Researcher: This site on 2-amino-4-hydroxy-6-hydroxymethyldihydropteridine pyrophosphokinase from Nitrospirota mixes greasy side chains with charges and exposed backbone. A nanobody has to cover the greasy parts without leaving polar groups buried and unpaired.

The target is: MTLIALSIGSNLGKREENINKAIKMLSERGVIVQEVSSFYETEPWGYKDQPAFINIAVKAKTSLSPQKLLDVVKSIELKLGREKNFKWGPRLIDIDIIFYNDLIIDNDEIKIPHPLMQEREFVLKPLVEIMPHMVHPLFQRNIETLLNEFKGGIEIGKNNKHQD

The starting nanobody is: QVQLVESGGGSVQAGGSLRLSCAASGYISSFSIVAWFRQAPGKGDERVAVIFRNVDIENYADSVKGRFTISQDNAKNTVYLQMNSLKPEDTALYYCASRDLSRPSARYINWGQGTQVTVSS

Structure prediction before any mutation:
């Protein structure tokens, strides 16, 4: 069984229920859930007249390969209402593979660890709650340290220009 | 706001069974997580079983897997721990705790006082 970390987000409909459905579907498809974080909301400022994202981190184990895990993740996103032909339309759920043990995979289909995680508080905060000591295999820092460096304005890696 | 009360502890011979109950006296949201912990004399706390109640998913410590089963009865607002094939090493104070996923500042915010389980050889 391989240790994995997932980030799950929703910004449409009943966001907590969408996330719970995704977790249940993962558990039915070879992902053994060990821990879940609390729900994290991306606002308080951006929430006034529009729904904000809710994000959660999941610590789990799996016997699925990285490719099979990606296939499962994509299948769940599709079933929960991400339209097949919309590249930037509304999404009920986003599921990202953050870690697959200490593997580094960077090809056209799979990027693990998730390439923007160190610059995204909505990934780092939930992950610190459940896996603060997990070491990022590329940056050789644990998640708690990455969050502290993000909050301190420290640039992580060589080029961290990303759109949020 | 939520009180948790354990029951069902006692003494049993090795190989026996017990069922612990964790009754809640208040509202537990559908996003709550409930876990059973144990503390043996001179040892730290061990989470032996957890149920993610909102999705009805369970997980177990390796030390009890295959012997212990966590379950819930939402109509009774109660979580159970069925303990089979008990060993002297299972002797501990067993207590339940709950976590509200809507509150990111705390992992387990409601704690029971515990029920003693003693397994004799």
């Amino acid at each position: 069984m391989t240790l994995i970390a997932l980030s799950i987000g929703s910004n449409l409909g009943k966001r907590e229920e969408n996330i719970n459905k995704a977790i249940k579907m993962l558990s039915e498809r070879g992902v053994i859930v060990q821990e879940v974080s609390s729900f994290y909301e991306t606002e308080p400022w951006g929430y006034k007249d529009q729904p904000a994202f809710i994000n959660i981190a999941v610590k789990a184990k799996t016997s699925l390969s990285p490719q099979k895990l990606l296939d499962v993740v994509k299948s769940i996103e599709l079933k929960l209402g991400r339209e097949k032909n919309f590249k930037w339309g509304p999404r009920l759920i986003d599921i990202d593979i953050i870690f697959y043990n200490d593997l580094i995979i960077d090809n056209d289909e799979i990027k693990i660890p998730h390439p923007l995680m160190q610059e995204r508080e909505f990934v780092l905060k939930p992950l610190v709650e459940i896996m603060p000591h997990m070491v990022h295999p590329l940056f050789q820092r644990n998640i708690e340290t990455l969050l502290n460096e993000f909050k301190g304005g420290i640039e992580i890696g060589k080029n961290n220009k990303h759109q949020d | 706001q939520v009180q948790l009360v354990e029951s069902g502890g006692g003494s049993v011979q090795a190989g026996g069974s017990l069922r612990l109950s964790c009754a809640a006296s208040g509202y537990i949201s559908s996003f709550s997580i409930v876990a059973w912990f144990r503390q043996a004399p001179g040892k730290g706390d061990e989470r032996v079983a957890v149920i993610f109640r909102n999705v009805d998913i369970e997980n177990y410590a390796d030390s009890v897997k295959g012997r212990f089963t966590i379950s819930q009865d939402n109509a009774k607002n109660t979580v159970y721990l069925q303990m089979n094939s008990l060993k002297p090493e299972d002797t501990a104070l067993y207590y339940c705790a709950s976590r509200d996923l809507s509150r990111p500042s705390a992992r387990y915010i409601n704690w029971g006082q515990g029920t003693q389980v003693t397994v004799s050889s």

Modeller: Every structure and binding effect here is inferred by computation, not observed. Numbering is sequential along each chain and follows no antibody scheme.

Researcher: In the binder's CDR3, Pro104 rests against target Tyr40. Quick check on P104K: gain, loss, or wash?

Modeller: A predicted gain, so it enters the working design. Lys104 keeps that contact, and its backbone hydrogen-bonds to target Ser38, perhaps because removing proline frees the main chain. Elsewhere, binder Asp56 gains a backbone bond to target Lys24, while binder Phe31 leaves target Glu16 and Phe39.

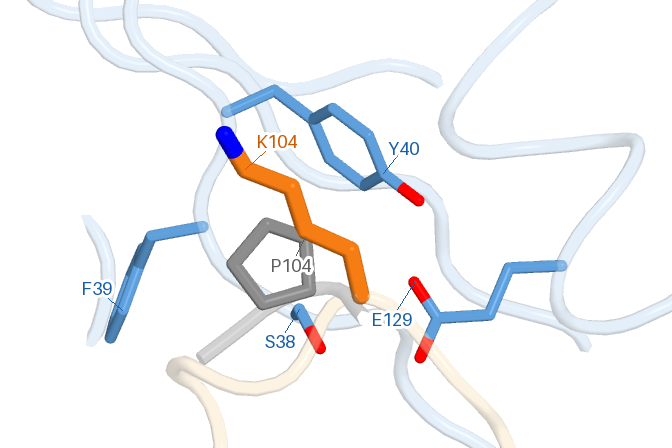
P104K, with the old side chain gray, the new one orange, and target Ser38, Phe39, Tyr40 and Glu129 blue. Throughout, dashed lines are the polar contacts of just the one model drawn; the text follows the consensus of the predictions, so the two can differ.

Researcher: Binder Ser102 only grazes target Ser38. After S102N, does the binder attach better?

Modeller: No, it is predicted to attach less well, so serine stays. Asparagine merely brushes target Glu16, Ser38 and Phe39, possibly shedding water without earning a hydrogen bond.

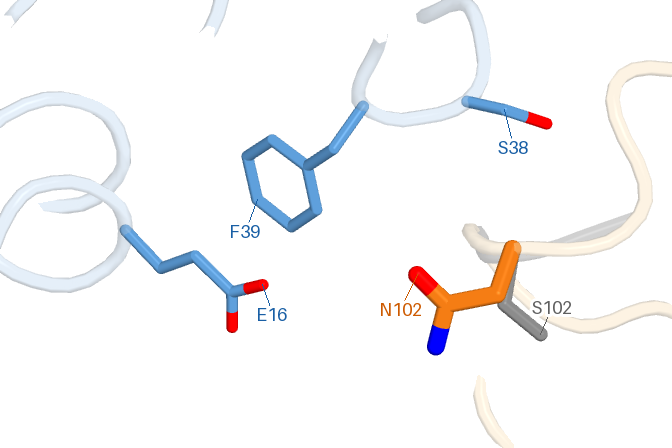
S102N beside target Glu16, Ser38 and Phe39.

Researcher: Binder Lys104 contacts target Ser38 and Tyr40. Does K104Y compromise recognition?

Modeller: Yes, severely in the prediction, and lysine is retained. No reliable bound arrangement emerges, so contacts cannot explain the loss.

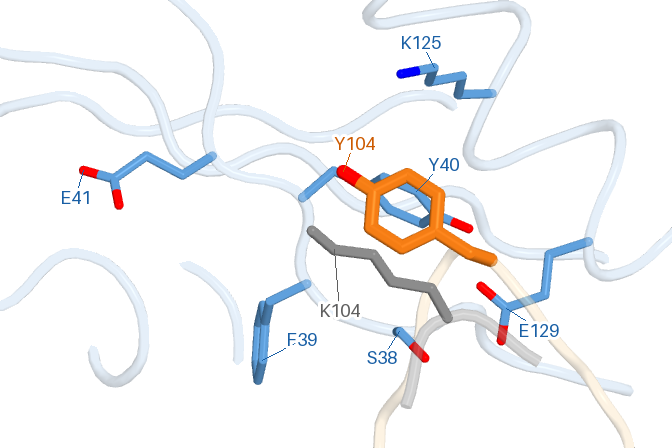
K104Y overlaid on the earlier pose, near target Ser38, Tyr40 and Glu129.

Researcher: Binder Leu101 lies against target Ser38 and Phe39, making backbone hydrogen bonds to both. Is L101F a gain, loss, or wash?

Modeller: A large predicted loss. Phenylalanine touches target Val36 and Phe39 and keeps the Ser38 bond, but loses the backbone pairing with Phe39. The bulkier ring may push the main chains out of alignment.

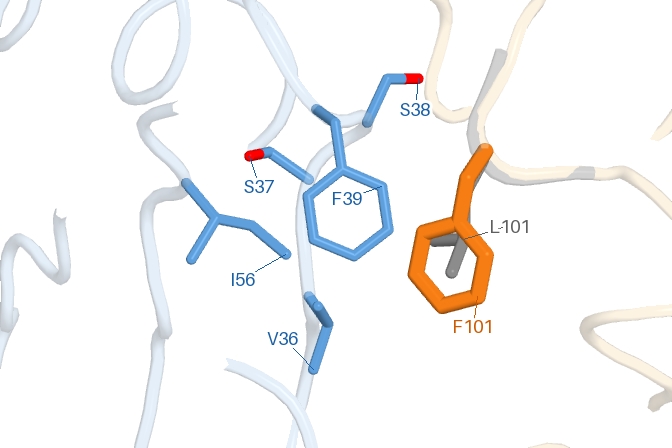
L101F among target Val36, Ser38 and Phe39.

Researcher: In the binder's CDR2, Ile57 nestles among target Ile23, Lys24, Ser27 and Val33. Does I57M improve attachment?

Modeller: No, modelled attachment is far poorer, and the variant cannot be placed with confidence. A longer, more flexible chain may suit this patch between helix and strand poorly, though that is conjecture.

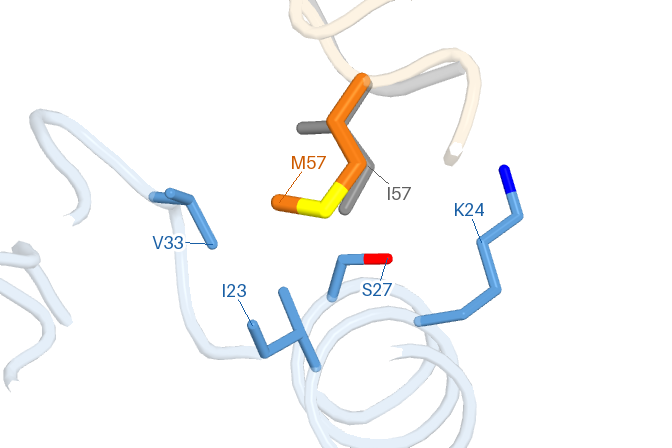
I57M superimposed on the earlier pose, with target Ile23, Lys24, Ser27 and Val33.

Researcher: Asp100, in the binder's CDR3, hardly reaches target Ser38. Does D100Y compromise recognition?

Modeller: Yes, computed recognition falls sharply, with no trustworthy complex to inspect. Such a faint original contact doesn't explain this; aspartate might instead support the loop's shape.

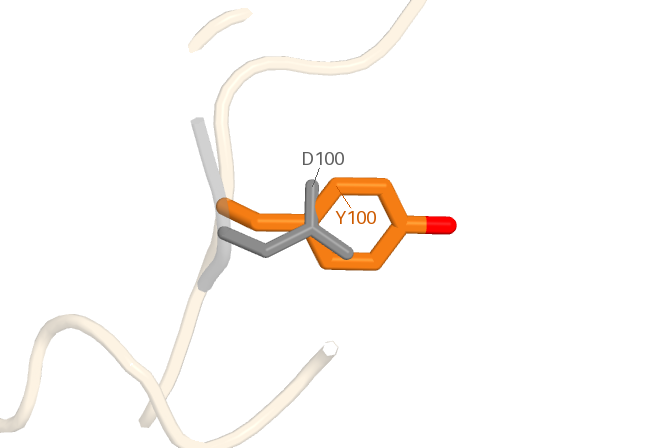
D100Y laid onto the earlier pose, with no target residue close enough to draw.

Researcher: Binder Leu101 still holds target Ser38 and Phe39. Quick check on L101I: gain, loss, or wash?

Modeller: A predicted loss, so leucine stays. Isoleucine keeps the Ser38 bond and Phe39 packing but, like phenylalanine, forfeits the backbone pairing with Phe39. Binder Asn54 also loses its hydrogen bond to target Asn20. Leucine's shape seems to let the backbones meet.

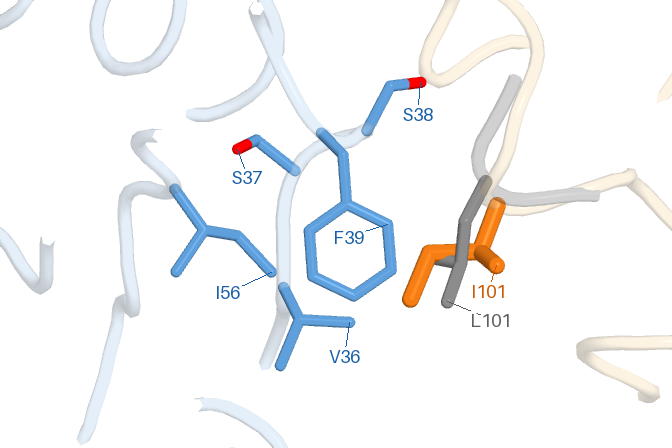
L101I among target Val36, Ser38 and Phe39.

Researcher: Binder Ile57 spans target Ile23, Lys24, Ser27 and Val33. Does the binder attach better after I57L?

Modeller: No, it is expected to attach much less well. Leucine loses Ile23 while keeping the others, suggesting that branch position matters. Binder Asp56 loses its bond to target Lys24, and a backbone bond to target Ser38 passes from binder Lys104 to Arg103.

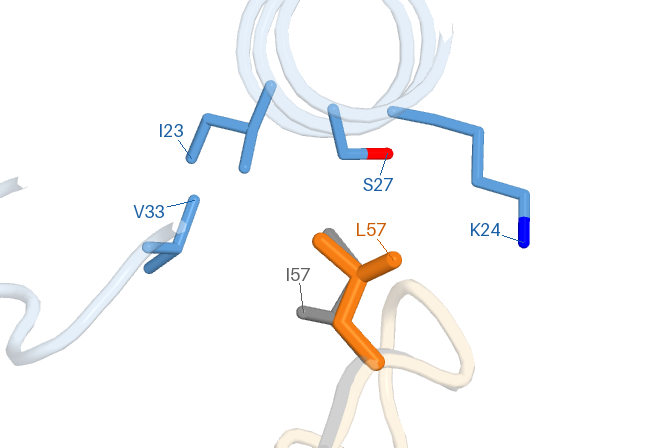
I57L facing target Ile23, Lys24, Ser27 and Val33.

Researcher: Does I57T, replacing the same isoleucine on that patch, compromise recognition?

Modeller: Yes, predicted recognition suffers greatly, and no dependable binding geometry appears. Threonine branches like isoleucine but is smaller and polar, probably a poor match for target Ile23 and Val33.

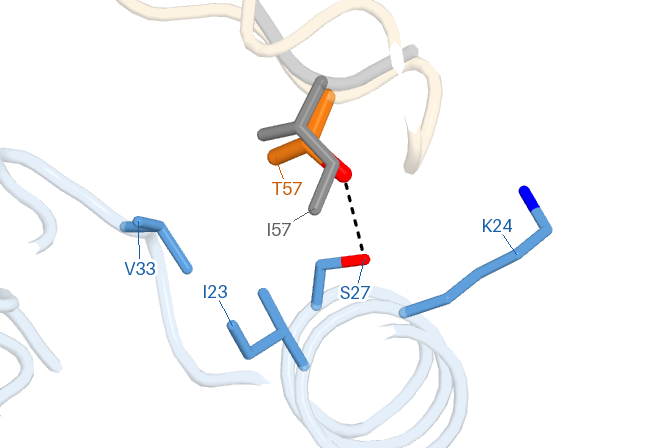
I57T with target Ile23, Lys24, Ser27 and Val33.

Researcher: Back to binder Ser102 and its glancing contact with target Ser38. Is S102Y a gain, loss, or wash?

Modeller: A computed gain, and the mutation joins P104K in the working design. Tyrosine hydrogen-bonds to target Glu16 and leans on target Phe39, which binder Phe31 also touches again. It apparently supplies reach and ring surface that serine and asparagine lack.

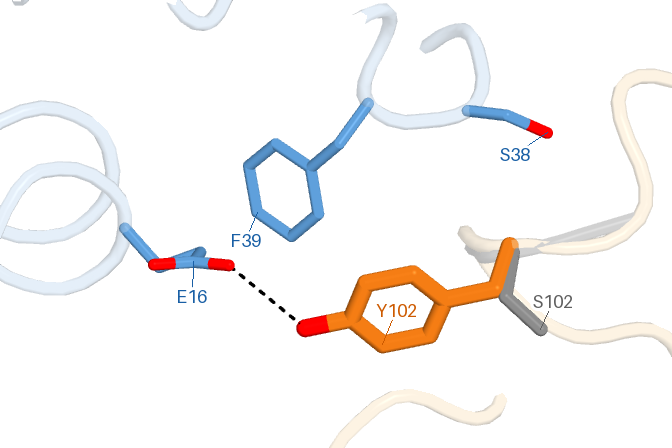
S102Y beside target Glu16, Ser38 and Phe39.

Researcher: Asp56, in the binder's CDR2, bonds through its backbone to target Lys24. Is attachment better after D56N?

Modeller: No, it is predicted to be about as before, so aspartate stays. Asparagine only skims Lys24, which suggests that neither that bond nor the negative charge contributes much.

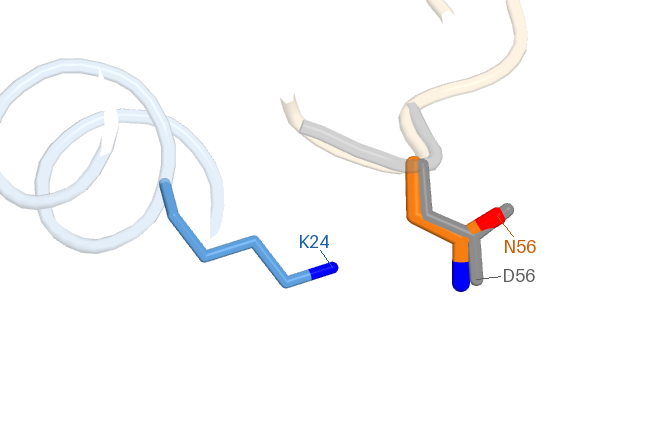
D56N next to target Lys24.

Researcher: Binder Ile57 still covers target Ile23, Lys24, Ser27 and Val33. Does I57V compromise recognition?

Modeller: Yes, modelled recognition weakens, and isoleucine remains. Valine, one carbon shorter, keeps only Ser27. It costs less than methionine, leucine or threonine, perhaps because it preserves both the greasy character and the branching next to the backbone.

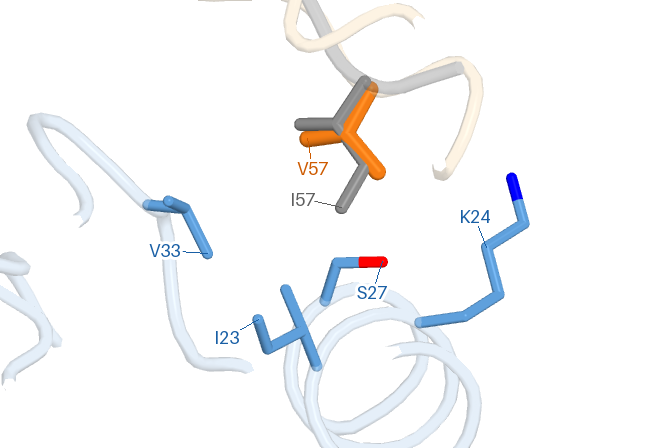
I57V facing target Ile23, Lys24, Ser27 and Val33.

Researcher: In the binder's CDR1, Phe31 now sits against target Glu16 and Phe39. Quick check on F31N: gain, loss, or wash?

Modeller: A predicted gain, carried into the working design. Asn31 hydrogen-bonds to target Glu16 and Asn20 while still touching Phe39, so an amide probably suits this polar helix face better than a ring. Binder Ile33 and Leu101 also gain contact with target Val36, and binder Tyr102 settles against Glu16.

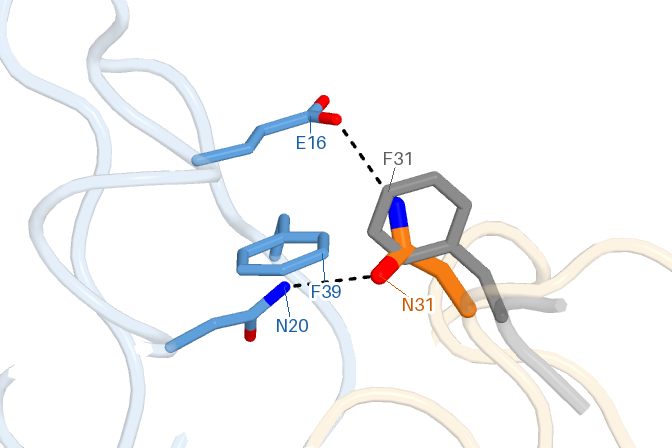
F31N near target Glu16, Asn20 and Phe39.

Researcher: Val55, in the binder's CDR2, presses on target Asn20 and Ile23, with a backbone bond to target Lys24. Does V55A make the binder attach better?

Modeller: No, predicted attachment is far weaker, so valine stays. The variant's placement is uncertain, but alanine may be too small to cover that part of the helix.

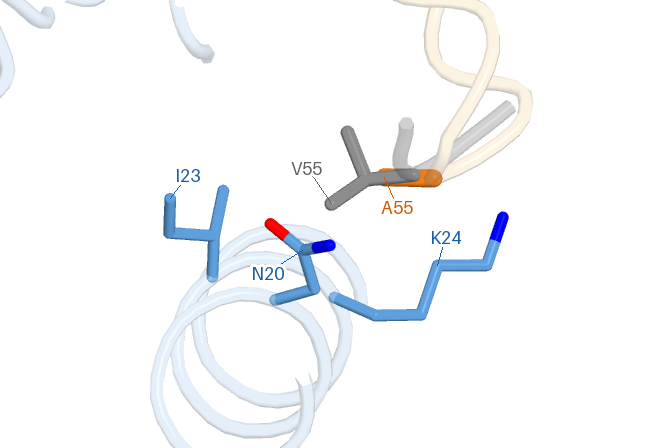
V55A overlaid on the earlier pose, with target Asn20, Ile23 and Lys24.

Researcher: Binder Phe52, also in CDR2, lies along the target strand from Val33 to Val36. Does F52M compromise recognition?

Modeller: Yes, heavily in the prediction, so phenylalanine is kept. Methionine touches the same residues, yet binder Asn31 loses its bond to target Glu16, binder Ile33 leaves target Val36, and binder Arg47 loses its bond to the backbone of target Gln34. The rigid ring may brace the surrounding interface.

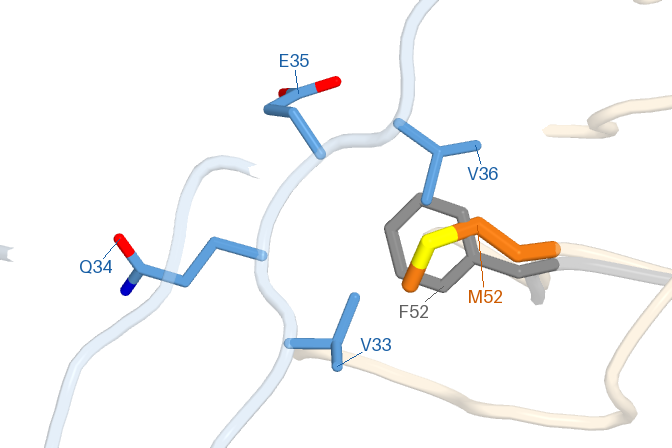
F52M along target Val33, Gln34, Glu35 and Val36.

Researcher: Which design comes out best overall?

Modeller: P104K/S102Y/F31N, which has a confidently modelled interface and is predicted to bind far better than the start.

Its sequence is: QVQLVESGGGSVQAGGSLRLSCAASGYISSNSIVAWFRQAPGKGDERVAVIFRNVDIENYADSVKGRFTISQDNAKNTVYLQMNSLKPEDTALYYCASRDLYRKSARYINWGQGTQVTVSS

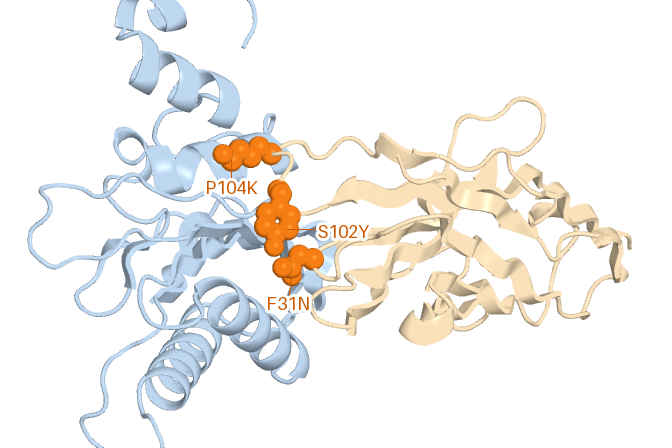
The final complex, with the target pale blue, the binder pale orange and the P104K/S102Y/F31N side chains as orange spheres.

Researcher: What does this target want from a binder?

Modeller: The predictions favor a closely fitted hydrophobic core: binder Phe52 along the target strand, Val55 and Ile57 around target Ile23, and Leu101 pairing backbones with target Phe39. Binder Arg47 and Arg99 form salt bridges with target Glu35, though no variant tests them.

Around that core, they favor hydrogen bonding combined with packing: a small amide at binder position 31 and tyrosine at 102, both reaching target Glu16 and Phe39, and lysine at 104 beside target Ser38 and Tyr40. They argue against shrinking or reshaping the core side chains, even by swapping leucine and isoleucine, and against tyrosine at binder positions 100 or 104 and asparagine at 102.